# Shaping an antibody Fv against a bacterial blue copper protein

The target is a bacterial blue (type 1) copper domain-containing protein, possibly just one domain of it: MTVRAGTTVTWTNHDEEPHTVAASDGSFHSPGMGTGATFSHLFPATGTFDYVCSIHPMMHGTVVVTS

The starting binder is an antibody Fv: VH: EVQLVQSGPEVKKPGASIKVSCRASGYTFTRHGITWVRQAPGQGLEWMGWINIFFGVTNSAQKFQGRVTMTTDTSTSTAYMEVRSLRSDDTAVYYCAREYWGSGSEDNREYWGQGTLVTVSS VL: DIVMTQSPLSLPVTLGQPASISCRSSRGLKKFFENIGLNWFQQRPGQSPRRLIHNVSNRASGVPDRFSGSGSRTDFTLKISRVEAEDVGVYYCMQSRYKSPTFGQGTKVEIK

Predicted structure:
Amino acid sequence: MTVRAGTTVTWTNHDEEPHTVAASDGSFHSPGMGTGATFSHLFPATGTFDYVCSIHPMMHGTVVVTS
Amino acid sequence: EVQLVQSGPEVKKPGASIKVSCRASGYTFTRHGITWVRQAPGQGLEWMGWINIFFGVTNSAQKFQGRVTMTTDTSTSTAYMEVRSLRSDDTAVYYCAREYWGSGSEDNREYWGQGTLVTVSS
Amino acid sequence: DIVMTQSPLSLPVTLGQPASISCRSSRGLKKFFENIGLNWFQQRPGQSPRRLIHNVSNRASGVPDRFSGSGSRTDFTLKISRVEAEDVGVYYCMQSRYKSPTFGQGTKVEIK
Repeated sequence: MTVRAGTTVTWTNHDEEPHTVAASDGSFHSPGMGTGATFSHLFPATGTFDYVCSIHPMMHGTVVVTS
Repeated sequence: EVQLVQSGPEVKKPGASIKVSCRASGYTFTRHGITWVRQAPGQGLEWMGWINIFFGVTNSAQKFQGRVTMTTDTSTSTAYMEVRSLRSDDTAVYYCAREYWGSGSEDNREYWGQGTLVTVSS
Repeated sequence: DIVMTQSPLSLPVTLGQPASISCRSSRGLKKFFENIGLNWFQQRPGQSPRRLIHNVSNRASGVPDRFSGSGSRTDFTLKISRVEAEDVGVYYCMQSRYKSPTFGQGTKVEIK
């Protein structure tokens, strides 16, 4: 996904299974997220930020932050 | 160049254990997960499990839970999969594969080992 | 477990002609992390599998553009726009969206 610098991104777990949202560079890590849980992170600087669910294979995404 | 080199073929009796190795080279080992897949002779692919090396988390298919253990040795960049209590229907080629995506990786490609034939017969 | 059902299971094709393989999931694959988690793999005779497509339609690095994927929820398709001799092999869909990933039964593509 692409957002502007200063955007807060929110993830919501709509699944029956738990998830995490963990930055691949270690800069953020949610707690375990049960059904309906949310996690938010403010992206103040431009760049490309990869993230994973640390407990599910091949489950990853990217936030592209532009000015 | 990225390579995954697996241990050689093995013949086992029912009830034994097998530990298949998968030695990785050409990239930072901890940046990509490793998936294990098997294929019985003449059959389709079956997902067995996966390890997230960076976070140290494993996930295995329900049918294998309790008898499959996946580990790594980061000092040798080697992944291992142990299957205990072998049965004849565990006869298969066992593959390791590097996840195509990795933390901070510039190479978003999936690489597969050559496969390890494990034959379980009495 | 989520069952992935491929059709057809055997697909004889003519060189230079299009080919199409269907994959149906027993459960709808809803997007999460910008991913639907539907993948396609190719296994040429005597070789290890290779990924062709991830996230429904994204070609893996080095995969020719004659391969394309589409679909949503339960129904997905792999298309080869012009079959070449090197495309012989078995093709698998796989869901990686829920719980443990599961493969389809495979579709054997061969030149007639």

The site spans target loops carrying D15, E17, S24 and the stretch from C53 to M59, along with strand residues such as V52 and H60. Numbering runs sequentially along each chain, not by an antibody scheme. Every structure here, like every gain, loss or tie, is a computed estimate rather than a measurement. Each round is compared with the reference, the best design so far.

## 1. What follows from heavy-chain F to Y at position 55 with light-chain S to K at position 96?

The modelled interaction gets weaker, and the starting design remains the reference. Heavy-chain F55 lay against target A22, H29, V52 and S54, and light-chain S96 against target M58. The variant cannot be placed reliably, so neither substitution can be singled out.

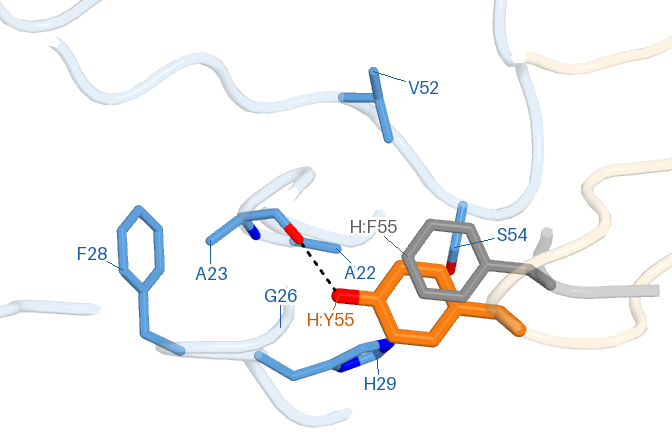
Heavy-chain F to Y at position 55 near target A22, H29, V52 and S54, with the old side chain gray, the new one orange and target residues blue. The close-ups each come from a single predicted structure, whose polar contacts are dashed; the text counts only contacts that most of the models share.

## 2. What does heavy-chain N to M at position 59 do?

It strengthens the modelled interaction and gives a new reference. In CDR-H2, asparagine only grazed target I55, H56 and P57, whereas methionine settles against H56 and P57. A flexible, nonpolar side chain probably suits these two rings better than a short amide.

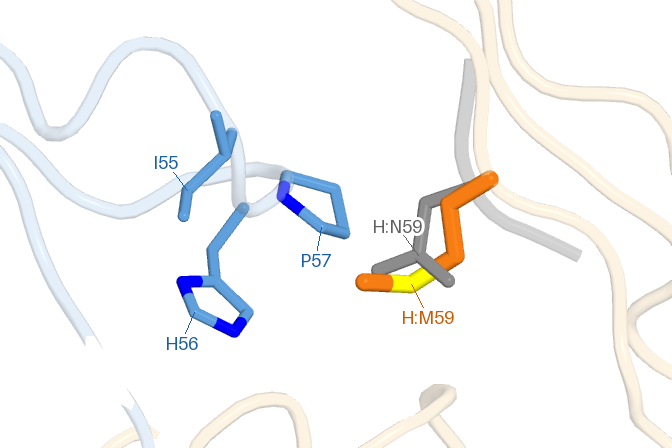
Heavy-chain N to M at position 59, with target I55, H56 and P57.

## 3. How about light-chain R to L at position 97?

The modelled interaction weakens, so the reference stands. This CDR-L3 arginine formed a salt bridge with target D15, which uncharged leucine only brushes. Light-chain Y98 gains contact with target E17, but light-chain K99 loses its backbone hydrogen bond there. The missing charge pair is the likeliest cost.

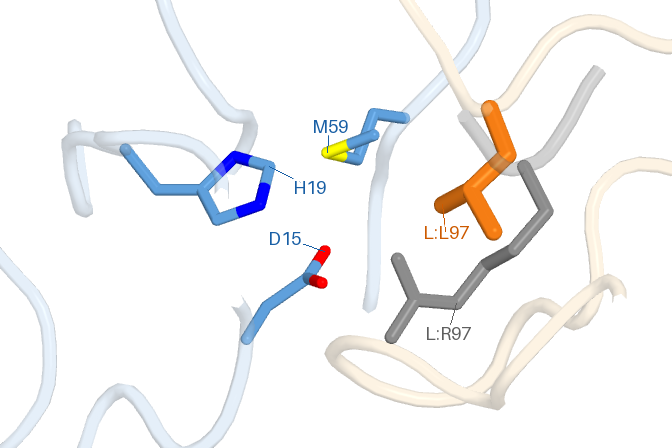
Light-chain R to L at position 97, with target D15, H19 and M59.

## 4. What comes of heavy-chain S to Q at position 103 with light-chain F to H at position 32?

The result is a weaker modelled interaction, and neither is kept. Glutamine loses serine's hydrogen bond to the target S24 backbone. Histidine still meets target H19 and M59, though it is more polar than phenylalanine. Other contacts with target M58 and H60 also lapse, so the cost may be shared.

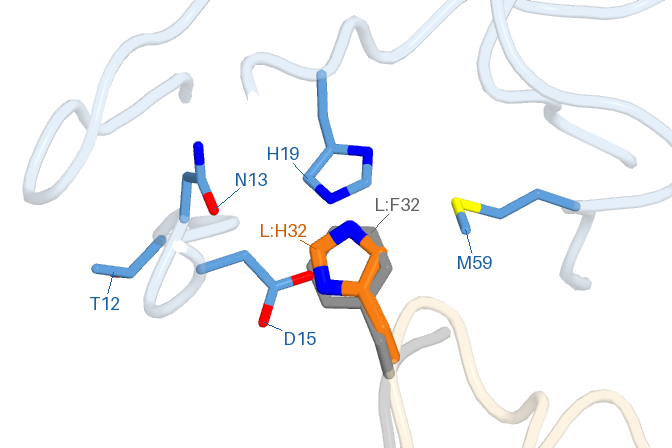
Light-chain F to H at position 32, with target N13, D15, H19 and M59.

## 5. What happens with light-chain N to S at position 58?

The modelled interaction is essentially unchanged, as is the reference. Neither side chain at this CDR-L2 position engages the target consistently, which fits the neutral result.

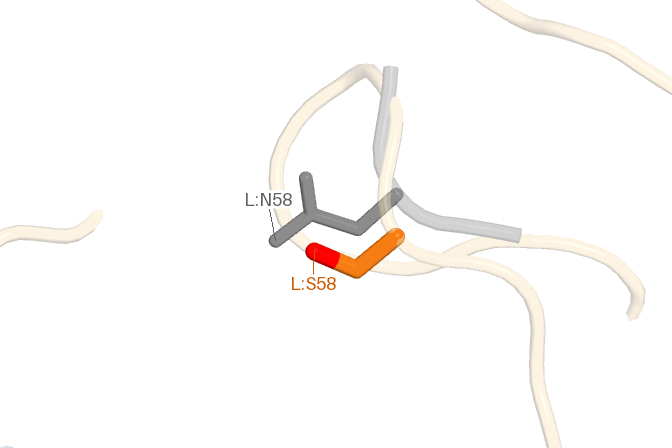
Light-chain N to S at position 58, with no target residue near enough to draw.

## 6. And heavy-chain S to Y at position 103 with light-chain I to T at position 36?

The modelled interaction gets stronger, and both enter the reference. In CDR-H3, tyrosine gives up the hydrogen bond to target S24 but lies against S24 and V52, while heavy-chain W101 loses its S24 contact. Light-chain position 36 makes no lasting contact either way. The broad ring is a plausible cause, though the pair is not separated.

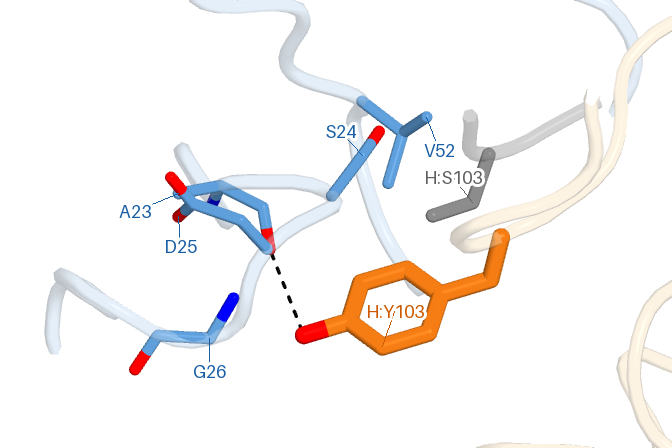
Heavy-chain S to Y at position 103, with target A23, S24 and V52.

## 7. What about heavy-chain N to S at position 52 and F to Y at position 55, plus light-chain F to L at position 33 and S to T at position 96?

The modelled interaction gets much weaker, and the set is dropped. Light-chain F33 touched target W11, V21, Y51, V52, C53, M59 and H60, but leucine retains only W11 and Y51. Heavy-chain S52 loses the hydrogen bond to the target S54 backbone, heavy-chain Y55 leaves target A22 and H29, and light-chain T96 hardly reaches target M58. Any of these losses could contribute.

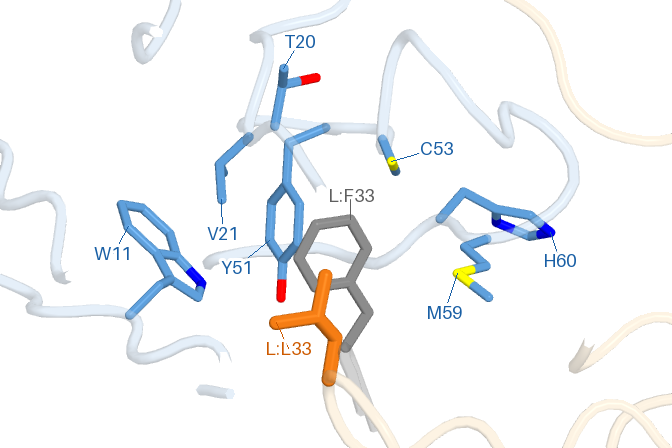
Light-chain F to L at position 33, with target W11, V21, Y51 and M59.

## 8. What is the effect of heavy-chain F to R at position 54 and E to D at position 106?

The modelled interaction holds about level, and the reference stays. Arginine adds a hydrogen bond to the target S24 backbone where phenylalanine had no stable contact, and position 106 remains unengaged. An exposed hydrogen bond may gain little over bonding to water.

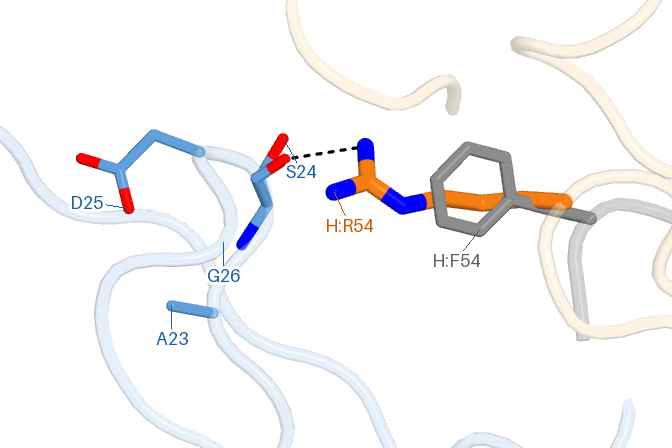
Heavy-chain F to R at position 54, with target A23, S24, D25 and G26.

## 9. What results from heavy-chain V to Y at position 57 and E to D at position 106, plus light-chain N to S at positions 39 and 58?

A stronger modelled interaction carries all four into the reference. In CDR-H2, tyrosine extends valine's contact with target I55 to S54. Light-chain position 39 loses a faint touch on target M58, and the other two positions stay unengaged.

Elsewhere, heavy-chain G104 and light-chain N35 gain hydrogen bonds to the backbone of target S24 and H60 respectively. Heavy-chain W101 gains target M58, while heavy-chain Y100 lets go of target H60. The larger ring may help, but no substitution is isolated.

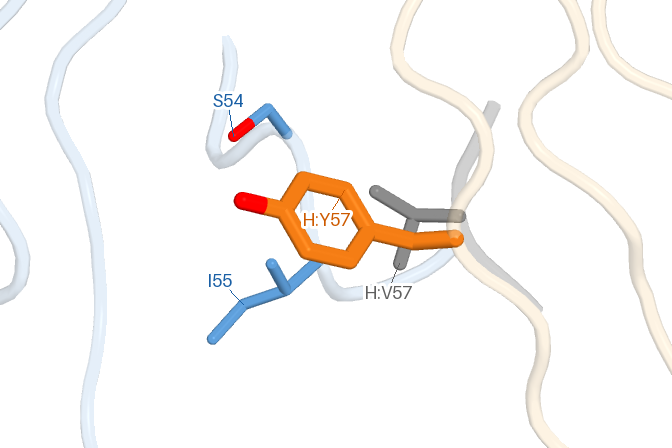
Heavy-chain V to Y at position 57, with target S54 and I55.

## 10. What do light-chain F to S at position 33 and R to G at position 97 bring?

They weaken the modelled interaction sharply and are discarded. No dependable binding arrangement emerges. Serine is presumably too small and polar for the largely hydrophobic patch around target V21 and Y51, and glycine cannot pair with target D15.

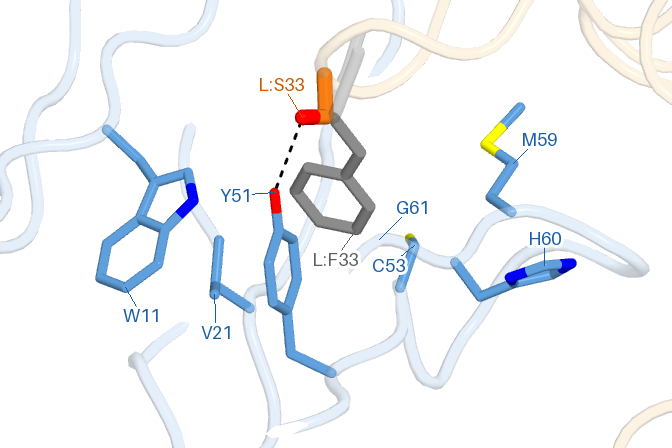
Light-chain F to S at position 33, with target W11, V21, Y51 and M59.

## 11. How about heavy-chain Y to K at position 57 and W to Y at position 101, plus light-chain N to H at position 35 and R to F at position 97?

The modelled interaction becomes far weaker, leaving the reference in place. Heavy-chain K57 keeps target I55 but loses S54, while heavy-chain Y101 preserves contact with target M58 and H60. Light-chain H35 moves its hydrogen bond from the target H60 backbone to that of M58. Light-chain F97 touches target D15 without a salt bridge, and hydrogen bonds from heavy-chain E99 and light-chain E34 vanish. The polar losses may outweigh the new packing.

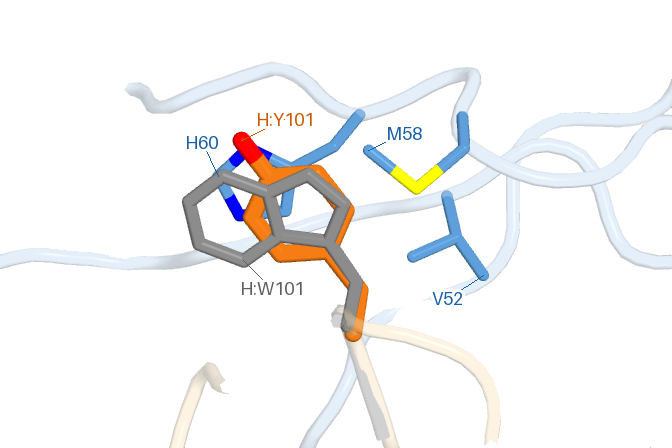
Heavy-chain W to Y at position 101, with target V52, M58 and H60.

## 12. What follows from heavy-chain Y to L at position 100, plus light-chain F to S at position 32, N to S at position 35 and Y to T at position 98?

A much weaker modelled interaction follows, and none is retained. Light-chain S32 trades packing against target H19 and M59 for a hydrogen bond to D15, and light-chain S35 loses the bond to target H60. Heavy-chain L100 still meets target M58, and light-chain position 98 stays marginal. Light-chain F33 also loses target Y51 and V52, suggesting that the smaller side chains unsettle CDR-L1.

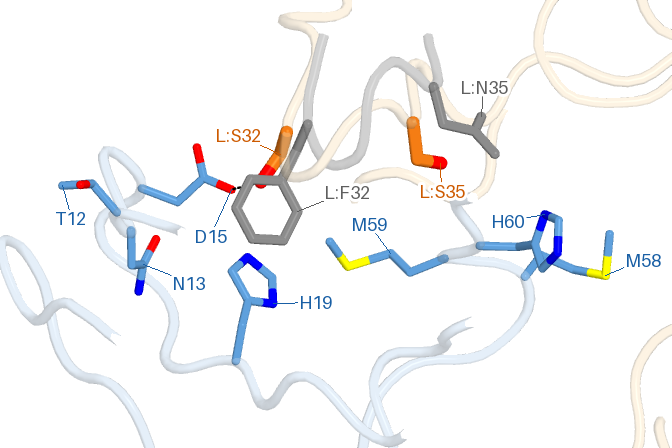
Light-chain F to S at position 32 and N to S at position 35, with target D15, H19, M59 and H60.

## 13. What does heavy-chain Y to R at position 103 do?

Alone, it makes the modelled interaction far weaker, so tyrosine stays. The ring rested against target S24, while arginine only skims S24 and G26. Heavy-chain G104 loses its backbone bond to target S24, and heavy-chain W101 shifts from target M58 to V52. The ring may help hold CDR-H3 in place.

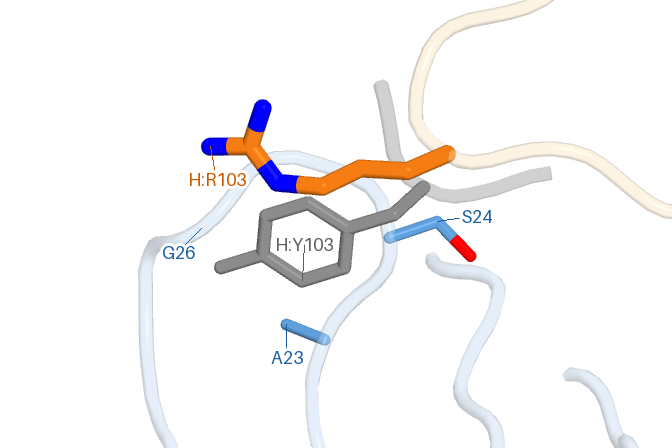
Heavy-chain Y to R at position 103, with target A23, S24 and G26.

## 14. And heavy-chain G to E at position 102 with light-chain F to L at position 32?

The modelled interaction weakens greatly, and the reference is kept. The variant has no trustworthy placement. Glutamate might crowd the loop where glycine just reached target S24, or leucine might cover target H19 and M59 less well than a ring.

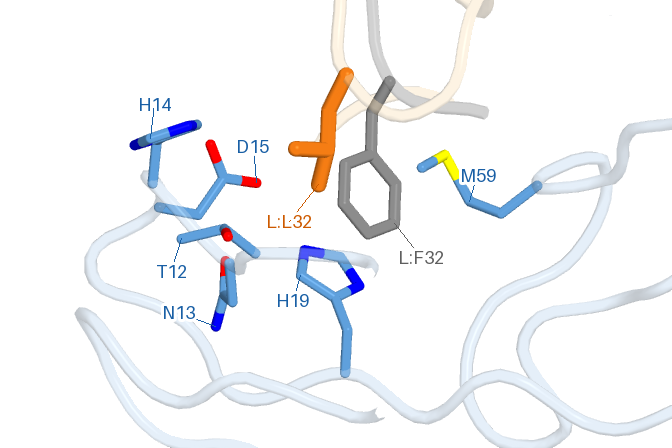
Light-chain F to L at position 32, with target N13, D15, H19 and M59.

## 15. What comes of heavy-chain F to R at position 54 with light-chain F to M at position 33?

The modelled interaction grows stronger, making this the reference. Methionine keeps target V21, Y51, V52, C53 and M59 but releases W11 and H60. Arginine makes no persistent contact here, and heavy-chain Y103 shifts from target S24 to V52. Methionine's flexibility may improve the fit, but the contacts do not explain the gain or assign it to one substitution.

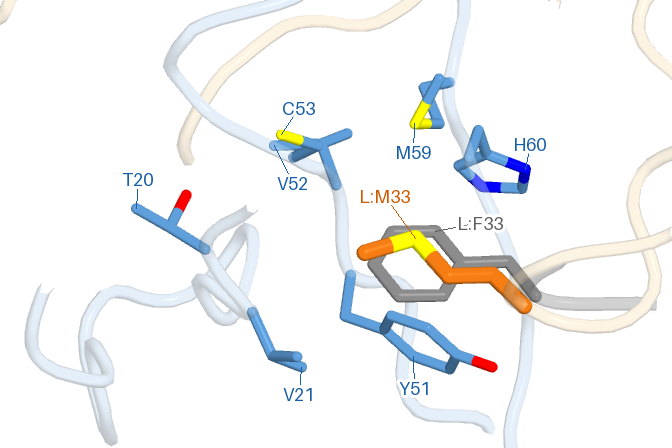
Light-chain F to M at position 33, with target V21, Y51, V52, C53 and M59.

## 16. What about heavy-chain N to H at position 52 and Y to L at position 103, plus light-chain E to L at position 34 and S to N at position 96?

The modelled interaction is far weaker, and all are set aside. Heavy-chain N52 and light-chain E34 bonded to the backbone of target S54 and M1 respectively, heavy-chain Y103 covered target V52, and light-chain S96 grazed target P57 to M59. With no reliable placement for the variant, the cause is unresolved.

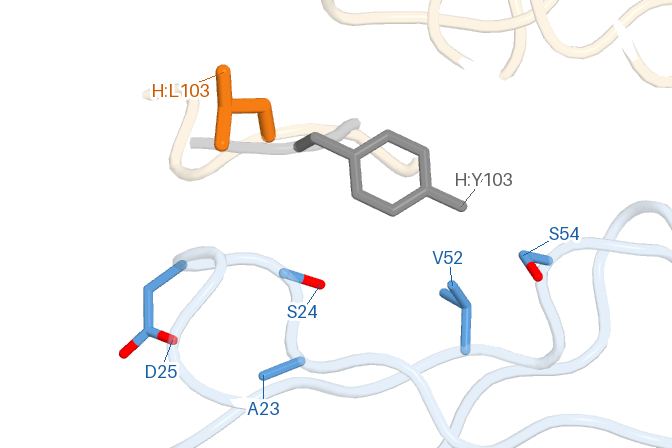
Heavy-chain Y to L at position 103, laid onto the earlier design's pose, with target S24, V52 and S54.

## 17. What happens with heavy-chain M to W at position 59?

The modelled interaction gets weaker, so methionine remains. Both side chains contact target H56 and P57, so the contacts alone offer no explanation. The bulky, rigid indole may fit less comfortably.

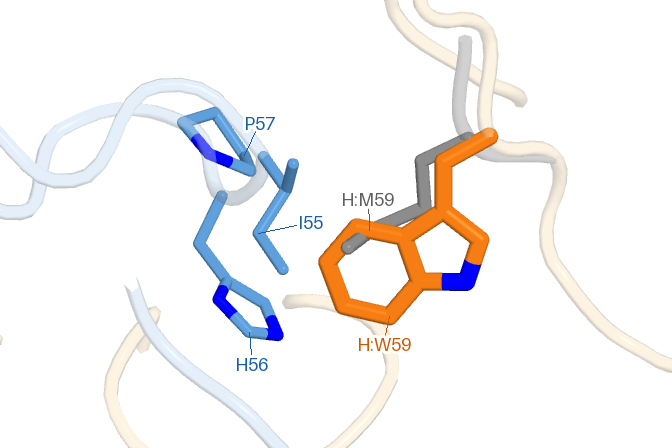
Heavy-chain M to W at position 59, with target I55, H56 and P57.

## 18. What results from heavy-chain E to L at position 99, plus light-chain R to Y at position 27, N to F at position 35 and Y to R at position 98?

The modelled interaction ends up much weaker, and the reference holds. Heavy-chain L99 loses glutamate's packing and its hydrogen bond to the target M58 backbone. Light-chain F35 exchanges the bond to target H60 for contact with M58, M59 and H60. Light-chain R98 gains a salt bridge with target E17, and light-chain position 27 stays unengaged. The gains apparently cannot offset the losses.

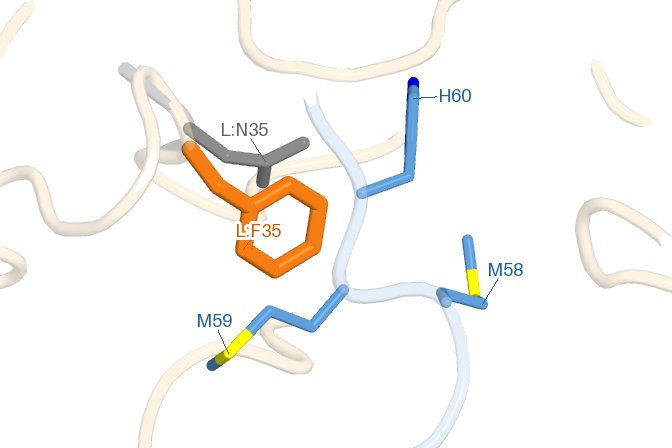
Light-chain N to F at position 35, with target M58, M59 and H60.

## Which design comes out best?

The reference from round 15 does, with a far stronger modelled interaction than the start and a confidently predicted interface: VH: EVQLVQSGPEVKKPGASIKVSCRASGYTFTRHGITWVRQAPGQGLEWMGWINIRFGYTMSAQKFQGRVTMTTDTSTSTAYMEVRSLRSDDTAVYYCAREYWGYGSDDNREYWGQGTLVTVSS VL: DIVMTQSPLSLPVTLGQPASISCRSSRGLKKFMENTGLSWFQQRPGQSPRRLIHNVSSRASGVPDRFSGSGSRTDFTLKISRVEAEDVGVYYCMQSRYKSPTFGQGTKVEIK

It carries heavy-chain R54, Y57, M59, Y103 and D106, and light-chain M33, T36, S39 and S58.

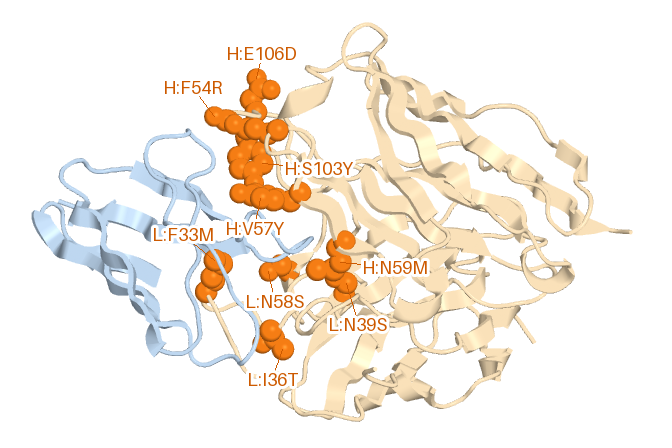
The final complex, with the target pale blue, the binder pale orange and side chains that differ from the start as orange spheres.

## What does this target want from a binder?

The predictions favor nonpolar cover for target I55 to M59. Heavy-chain W50, Y57, M59, Y100 and W101 provide much of it, with methionine preferred to asparagine or tryptophan at position 59. They also favor tyrosine over arginine at heavy-chain position 103 and a positive charge at light-chain position 97, facing target D15.

Evidence from combined substitutions is less direct. It favors phenylalanine at light-chain position 32 and heavy-chain position 55, and methionine or phenylalanine at light-chain position 33, against target V21 and Y51. It also supports keeping the hydrogen bonds to the target backbone from heavy-chain N52 and E99 and light-chain E34 and N35.

The predictions argue against shrinking the hydrophobic CDR-L1 side chains to serine, removing the salt bridge to target D15, or trading backbone hydrogen bonds for hydrophobic bulk.